Interviewer: The target is the Actinobacteria/chloroflexi VLRF1 release factor domain-containing protein from Candidatus Phosphoribacter hodrii.
Target sequence: MSHRLLEHPEAAVEAGDTVTTVRWDGGGARCEWFRADPLGLVLIRRGGYAVGLARGGVLQTSKAGRRHVQGRTAAGGWSQQRFARRRENQADALVEAVVGHVERILVKGEGGIPDGLVLGGDRALAAAVLADPRCRALRDLPRRELPDLPDPDARVLAEALRRGRSVWIVPVPQPS
Starting binder, the first template: MKKDKKIEKKVKAIGKELGGKVEYDPKTNTIRIELPKKSGKPSKEEIILDVIKDIFDPIFFTKKKILIDVDFYDE

Structure prediction before any mutation:
Amino acid sequence: MSHRLLEHPEAAVEAGDTVTTVRWDGGGARCEWFRADPLGLVLIRRGGYAVGLARGGVLQTSKAGRRHVQGRTAAGGWSQQRFARRRENQADALVEAVVGHVERILVKGEGGIPDGLVLGGDRALAAAVLADPRCRALRDLPRRELPDLPDPDARVLAEALRRGRSVWIVPVPQPS
Amino acid sequence: MKKDKKIEKKVKAIGKELGGKVEYDPKTNTIRIELPKKSGKPSKEEIILDVIKDIFDPIFFTKKKILIDVDFYDE
């Protein structure tokens, strides 16, 4: 009975360096490869950060830390301008600290400049880190973004590495 | 939830066929495949294409991306 072949049709494959498209009757998938190695990781949120360099799927050098950032609810709302200035100053200090770790690990480290980046956490904070002149060598590298990570620590960094190295499969809708 | 169970069933079948460890994590929509490194085994790319054909039939299409992580280990 040939109906089983219709469930797993001969796929047409169009392979590229970073994208492979697989098409079959009634469907398709776009396979996004991210083969950057060495791989740099920069994870930053207001509550913490993690920076790492990986080679062959193994973290070689990493740094993770917490930053104590006061929440608005703890303040009770008495002076929102004062709390906004404090949160802005704490974010600037966090970005500065992370830029230091990124420069040390991903720019000037013994592992050299990575071939690509995994960015995670707060998009605005990550952008601020990469905008710093000390990170200039990293700005045009291929990148993957992981916006839905928990507050960074060593476990989150390892998970980001696994997800950043994985093949991302995106279904392609097919009219027929 | 029923889609997750169907994917998990297919992933377990793939694991049995490949002779390695295959898991599905529905929280991250990730399939993790760990295989022994052996001469004559399919490449990572061949494994992923075969998995795609088995999992991405029309019934299991979703708007979410799926992650496939393939690692080889030494025996």
């Amino acid at each position: 009975m040939s109906h089983r072949l219709l469930e797993h049709p001969e796929a047409a494959v169009e392979a590229g360096d970073t994208v492979t498209t697989v098409r079959w009757d009634g469907g398709g998938a776009r396979c996004e490869w991210f083969r950057a190695d060495p791989l740099g990781l920069v994870l930053i949120r207001r509550g913490g950060y993690a920076v790492g360099l990986a080679r062959g799927g193994v973290l070689q050098t990493s740094k993770a830390g917490r930053r104590h950032v006061q929440g608005r609810t703890a303040a009770g709302g008495w002076s929102q301008q004062r709390f906004a200035r404090r949160r802005e100053n704490q974010a600037d200090a966090l970005v500065e600290a992370v830029v230091g770790h990124v420069e040390r690990i991903l720019v000037k480290g013994e592992g050299g400049i990575p071939d690509g980046l995994v960015l995670g956490g707060d998009r605005a904070l990550a952008a601020a880190v990469l905008a710093d002149p000390r990170c200039r060598a990293l700005r045009d590298l291929p990148r993957r973004e992981l916006p839905d990570l928990p507050d960074p620590d060593a476990r989150v960094l390892a998970e980001a590495l696994r997800r950043g190295r994985s093949v991302w499969i995106v279904p392609v809708p097919q009219p027929s | 939830m029923k889609k997750d169970k169907k994917i998990e069933k297919k992933v377990k079948a793939i694991g049995k066929e490949l002779g390695g460890k295959v898991e599905y994590d529905p929280k991250t929509n990730t399939i993790r495949i760990e295989l022994p490194k052996k001469s004559g085994k399919p490449s990572k790319e061949e494994i992923i294409l075969d998995v795609i054909k088995d999992i991405f039939d029309p019934i299991f299409f979703t708007k979410k991306k799926i992650l496939i992580d393939v690692d080889f280990y030494d025996e």
Every structure and every effect discussed here is a computer model's estimate, with no laboratory measurement behind it. The first candidate carries Glu45→Val, in the binder's second helix. How does it fare?

Designer: The predicted effect is negative, so the template stays as it is. Glu45 lies against the target's Trp33 and forms a salt bridge with its Arg35. Val45 still touches Trp33 but has no charge to offer Arg35, which probably accounts for the loss.

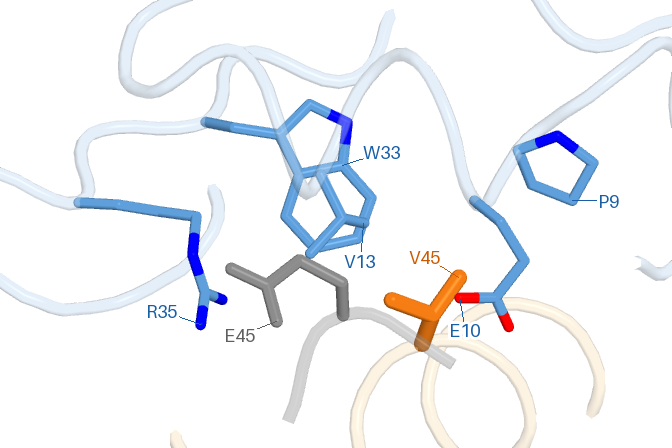
Close-up of Glu45→Val, with the old side chain in gray, the new one in orange and target residues Pro9, Glu10, Val13, Trp33 and Arg35 in blue. Dashes in these pictures mark polar contacts in a single prediction; some don't hold up in repeat predictions, and the text doesn't count them.

Interviewer: Next come Lys53→Asn, near the end of the same helix, and Phe61→Leu, in a loop. What happens?

Designer: Essentially nothing: the predicted effect is neutral, and the template stands. Lys53 rests on the target's Ala11, whereas Asn53 reaches Leu5 and His8 and hydrogen-bonds to His8 and to the backbone of Arg4. Position 61 has no steady contact before or after. The new polar contacts may simply be worth no more than the old one.

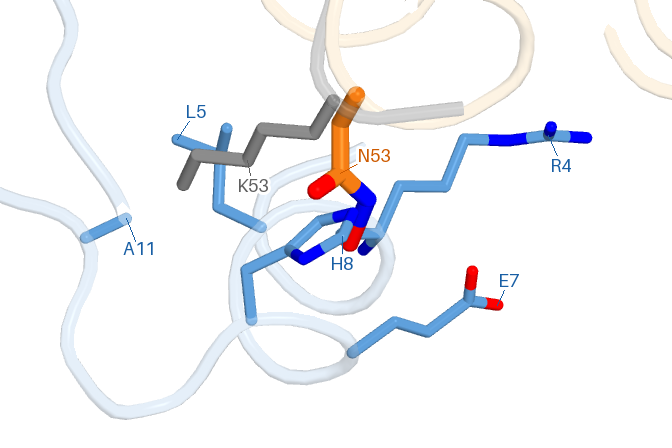
Close-up of Lys53→Asn beside target residues Arg4, Leu5, Glu7, His8 and Ala11.

Interviewer: Then Glu45→Asp is paired with Leu67→Lys, the latter in the binder's third strand. Does the pair help?

Designer: No, the predicted effect is strongly negative, and neither substitution is kept. In the template, Glu45 holds Trp33 and Arg35, while Leu67 covers the target's Arg163, Ser166 and Trp168. With both changes, the model no longer places either side chain reliably. Putting a positive lysine near Arg163 is a plausible cause, but the pair can't be separated.

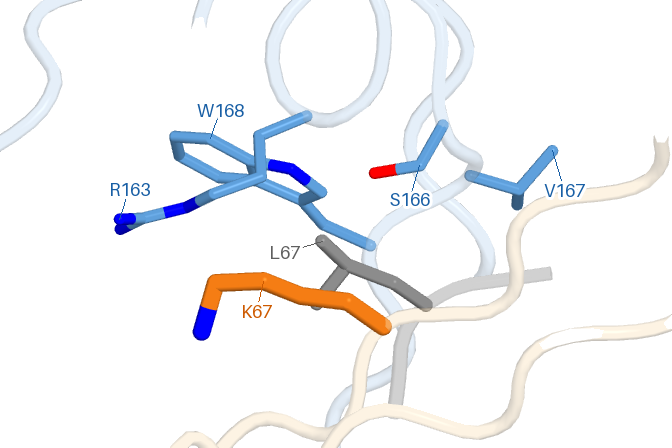
Close-up of Leu67→Lys beside target residues Arg163, Ser166, Val167 and Trp168.

Interviewer: What about Glu45→Gly together with Lys65→Tyr, in the loop just before that strand?

Designer: This candidate is expected to be a weaker binder, so the template is unchanged. Gly45 has no side chain, leaving only a slight touch on Trp33 and no partner for Arg35. Tyr65 moves from the target's Trp168 to its Val170. The missing side chain at 45 probably hurts, though the share due to Tyr65 is unknown.

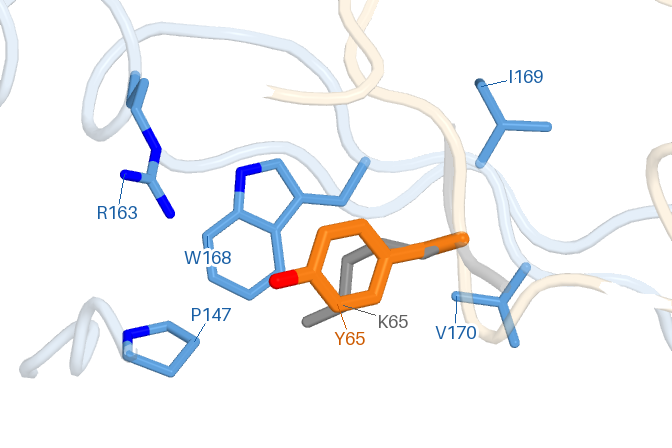
Close-up of Lys65→Tyr beside target residues Pro147, Arg163, Trp168, Ile169 and Val170.

Interviewer: The following candidate has Lys53→Pro and Phe56→Gly, both in the second helix. Can it do without that phenylalanine?

Designer: Apparently so: the predicted effect is close to zero, and the template is retained. Phe56 sits on the target's Trp24 and Pro171, and Gly56 keeps only a trace of the Trp24 contact. Pro53, meanwhile, touches Leu5 and His8, and the binder's Leu49 gains Trp33. Those gains may offset the lost aromatic surface, but the contacts don't settle it.

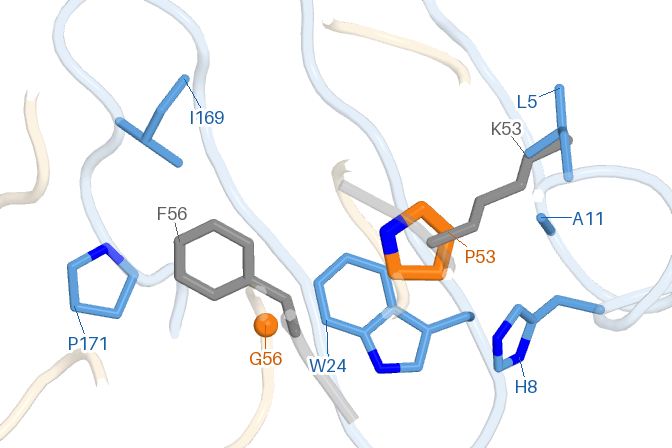
Close-up of Lys53→Pro and Phe56→Gly beside target residues Leu5, His8, Ala11, Trp24, Ile169 and Pro171.

Interviewer: Now a single substitution, Ile48→Met, in the middle of the helix. Is the longer side chain useful?

Designer: It is expected to be a weaker binder, and Ile48 remains in the template. Both side chains touch the target's Trp33 and Val167, so the contact list doesn't explain the drop. One possibility is that flexible methionine fills this greasy spot less well than compact isoleucine.

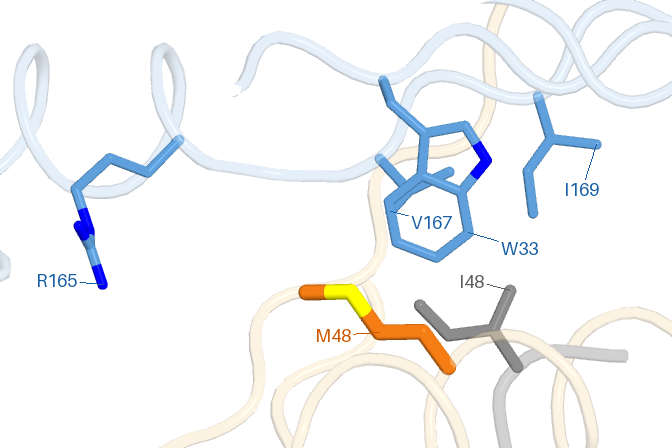
Close-up of Ile48→Met beside target residues Trp33, Arg165, Val167 and Ile169.

Interviewer: Position 53 changes again, with Lys53→Glu, alongside Asp54→Leu next door. What is the effect?

Designer: Hardly any is predicted, and the template carries on unaltered. Glu53 leaves Ala11 for Leu5, where its side chain also hydrogen-bonds to the backbone. Asp54 has no steady contact, and Leu54 only grazes Arg4. Nearby, the binder's Ile52 trades Trp24 for Cys31. Local gains and losses seem to balance.

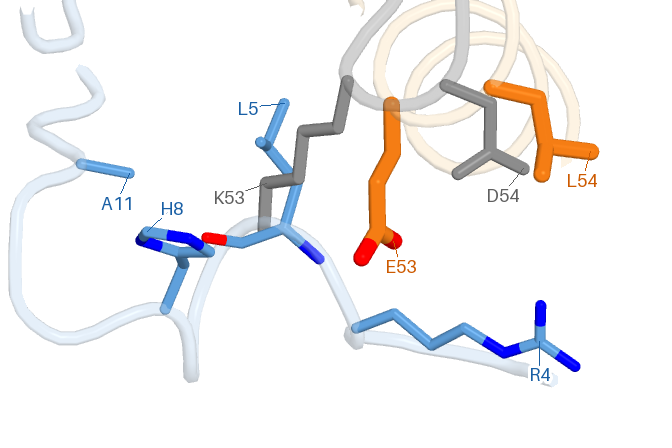
Close-up of Lys53→Glu and Asp54→Leu beside target residues Arg4, Leu5, His8 and Ala11.

Interviewer: Leu67→Phe puts an aromatic ring on the third strand. Does the target accept it?

Designer: It does, but without a benefit: the predicted effect is about nil, so Leu67 stays. Phe67 keeps the contacts with Arg163 and Trp168 and loses the one with Ser166. Both side chains are hydrophobic, which may be why the swap is tolerated.

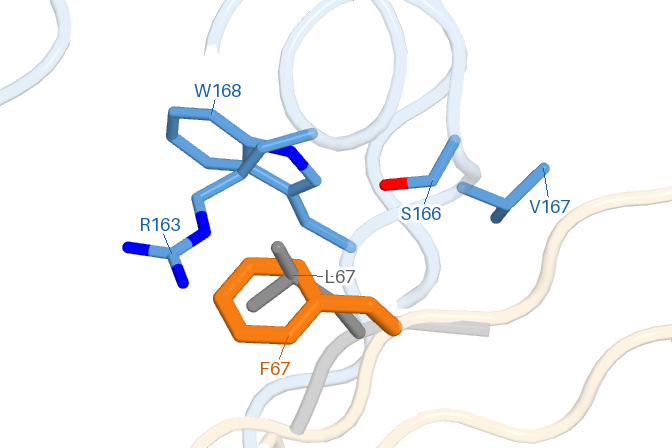
Close-up of Leu67→Phe beside target residues Arg163, Ser166, Val167 and Trp168.

Interviewer: Next is Ile52→Val in the helix, with Asp57→Met in the loop right after it. Where does this pair land?

Designer: The predicted effect is positive, and both substitutions enter the template. Val52 keeps Ile52's contacts with Trp24 and Ile169 and adds the target's Val22. Asp57 merely brushes Glu7, another acid, while Met57 settles on Ala11 and Trp24. A hydrophobic side chain probably suits that surface better than a charged one, but the credit can't be divided between the two.

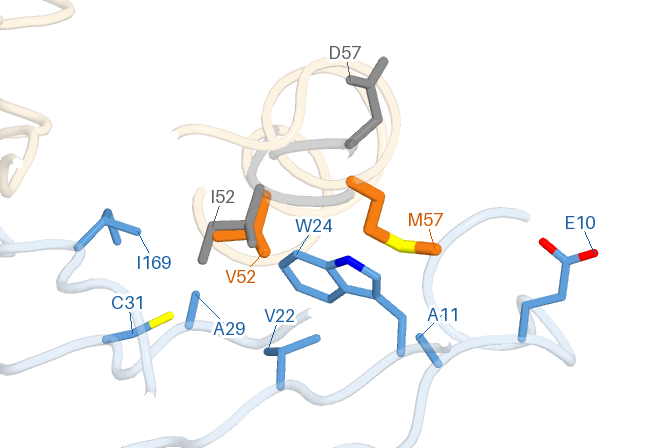
Close-up of Ile52→Val and Asp57→Met beside target residues Glu10, Ala11, Val22, Trp24, Ala29, Cys31 and Ile169.

Interviewer: On this new template, Lys44→Arg and Asp50→Glu each keep their charge. Are they harmless?

Designer: Not together: the candidate is expected to be a weaker binder, and the template holds. Lys44 lies on Trp33, but Arg44 gives that up for a hydrogen bond to the backbone of the target's Arg165. Residue 50 shifts from Met1 to Leu5. Losing the Trp33 contact, and placing arginine near another arginine, may be the cost.

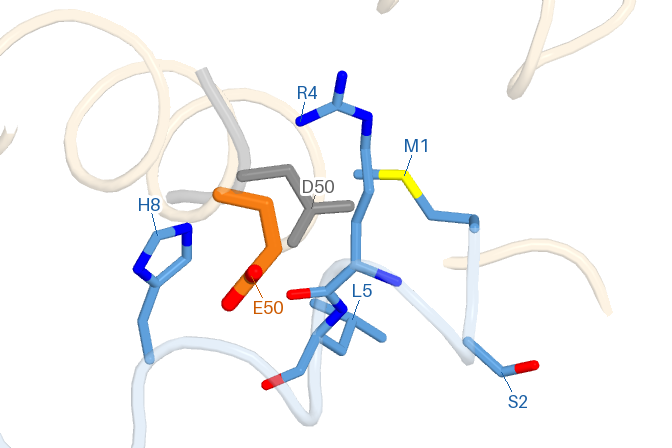
Close-up of Asp50→Glu beside target residues Met1, Ser2, Arg4, Leu5 and His8.

Interviewer: Pro42→Glu and Lys65→Arg are both in loops. What do they do?

Designer: Their predicted effect is negative, so neither is adopted. Residue 42 has no steady contact in either form. Lys65 touches Trp168 and Val170, while Arg65 keeps only Trp168. Elsewhere, the binder's Asp69 loses its salt bridge with the target's Arg162. Those lost contacts fit the decline, without showing which substitution causes it.

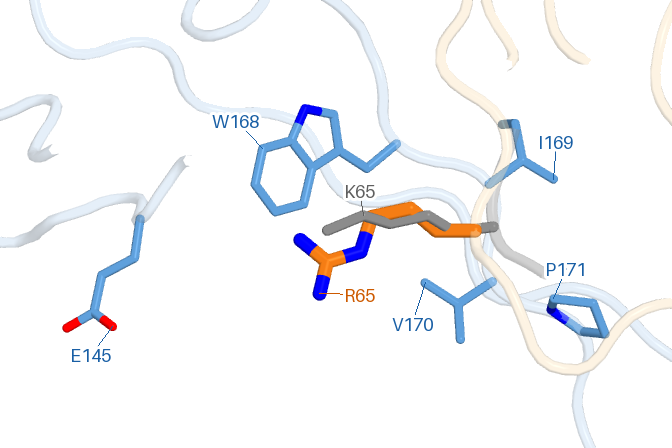
Close-up of Lys65→Arg beside target residues Glu145, Trp168, Ile169, Val170 and Pro171.

Interviewer: Back to position 45, this time with Glu45→Gln alone. Does removing the charge matter?

Designer: Very little, by this prediction: the candidate is level with the template, which keeps Glu45. Gln45 still rests on Trp33 but loses the salt bridge with Arg35. Since Val45 makes the same Trp33 contact and does worse, a polar side chain may matter here more than a full charge.

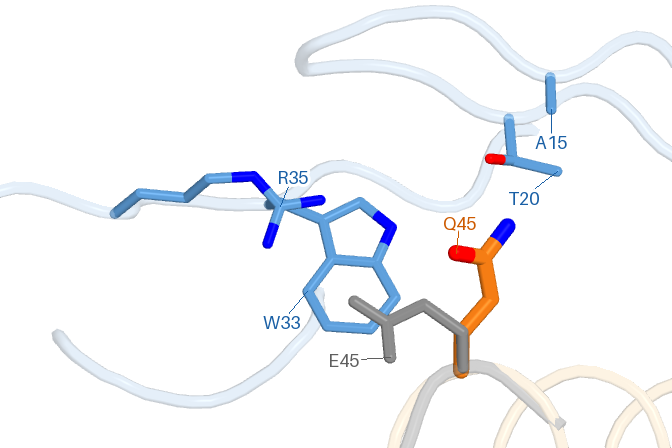
Close-up of Glu45→Gln beside target residues Ala15, Thr20, Trp33 and Arg35.

Interviewer: Asp69→Glu lengthens an acid on the third strand. Does the extra reach pay off?

Designer: There is no clear predicted effect, and Asp69 stays. It forms a salt bridge with Arg162, whereas Glu69 only skims Arg162 and Ser166. The binder's Arg32 also loses its contacts with Glu159 and Arg162. Why the result holds level despite these losses isn't clear from the contacts.

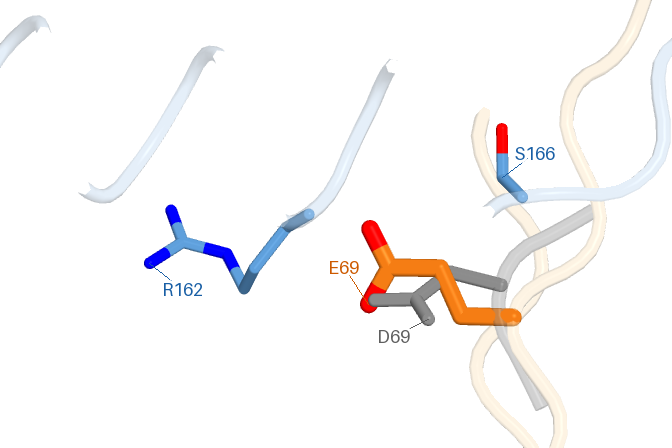
Close-up of Asp69→Glu beside target residues Arg162 and Ser166.

Interviewer: Asp50→Glu returns, now with Lys53→Ala. Is the outcome any different?

Designer: This time the predicted effect is roughly neutral, and the template is unchanged. Glu50 swaps Met1 for a salt bridge with Arg4, and Ala53 touches Arg4 and Leu5 where Lys53 touches Leu5 and His8. The new charge pair may make up for contacts lost elsewhere, including Asp69's with Arg162.

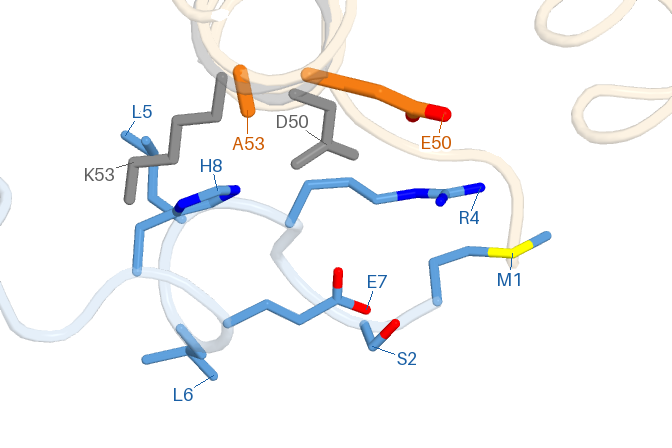
Close-up of Lys53→Ala and Asp50→Glu beside target residues Met1, Ser2, Arg4, Leu5, Leu6, Glu7 and His8.

Interviewer: And Ile68→Val, on the strand that pairs with the target?

Designer: This candidate is expected to be a stronger binder, and Val68 joins the template. Residue 68 keeps its backbone hydrogen bond with Val167 and its side-chain contact with Ile169. The visible gains are nearby: Val51 reaches Ile169, and Phe56 reaches Trp24 and Ala29. Perhaps the slimmer side chain lets the helix sit closer.

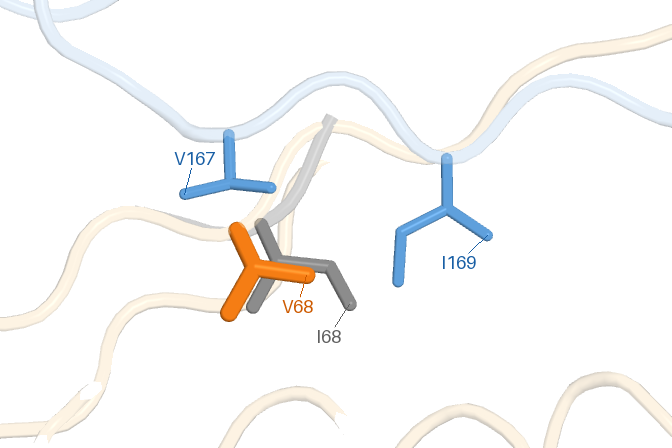
Close-up of Ile68→Val beside target residues Val167 and Ile169.

Interviewer: Which design is the overall best, then?

Designer: It is this last template, carrying Ile52→Val, Asp57→Met and Ile68→Val. Its predicted improvement over the starting binder is large.
Final sequence: MKKDKKIEKKVKAIGKELGGKVEYDPKTNTIRIELPKKSGKPSKEEIILDVVKDIFMPIFFTKKKILVDVDFYDE

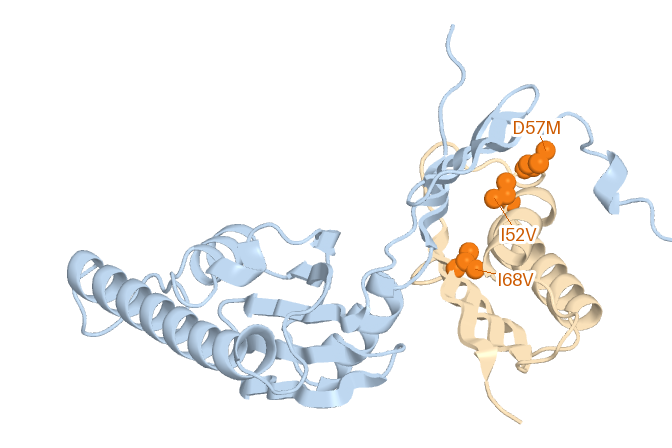
The whole final complex, with the target in pale blue, the binder in pale orange and the side chains that differ from the start as orange spheres.

Interviewer: What does this target want from a binder?

Designer: The predictions favor a hydrophobic helix face against Trp24, Trp33, Val167 and Ile169, beside a strand that pairs with the target's edge. On the helix, position 48 favors isoleucine over methionine. Valine at 52 and methionine at 57 do well, though they are only tested together. Phe56 makes broad contacts in the final model, yet glycine there, paired with a change at 53, costs little in the original template.

Position 45 favors a longer polar side chain: glutamate and glutamine come out level, and valine falls behind. Glycine and aspartate also appear in weaker candidates, but always with a partner. Lysine looks the safer choice at 44 and 65, again from paired substitutions only.

On the strand, residues 66 and 68 supply backbone hydrogen bonds to Ile169 and Val167, and valine is preferred at 68. Position 67 accepts leucine or phenylalanine; lysine there belongs to the worst candidate, so it is best avoided beside Arg163. An acid at 69 suits the nearby arginines, with aspartate and glutamate about equal. Position 53 is forgiving, as asparagine, proline, glutamate and alanine all leave the prediction nearly unchanged in their pairs. The main things to avoid are added positive charge near the target's arginines and the loss of side chains that cover Trp33.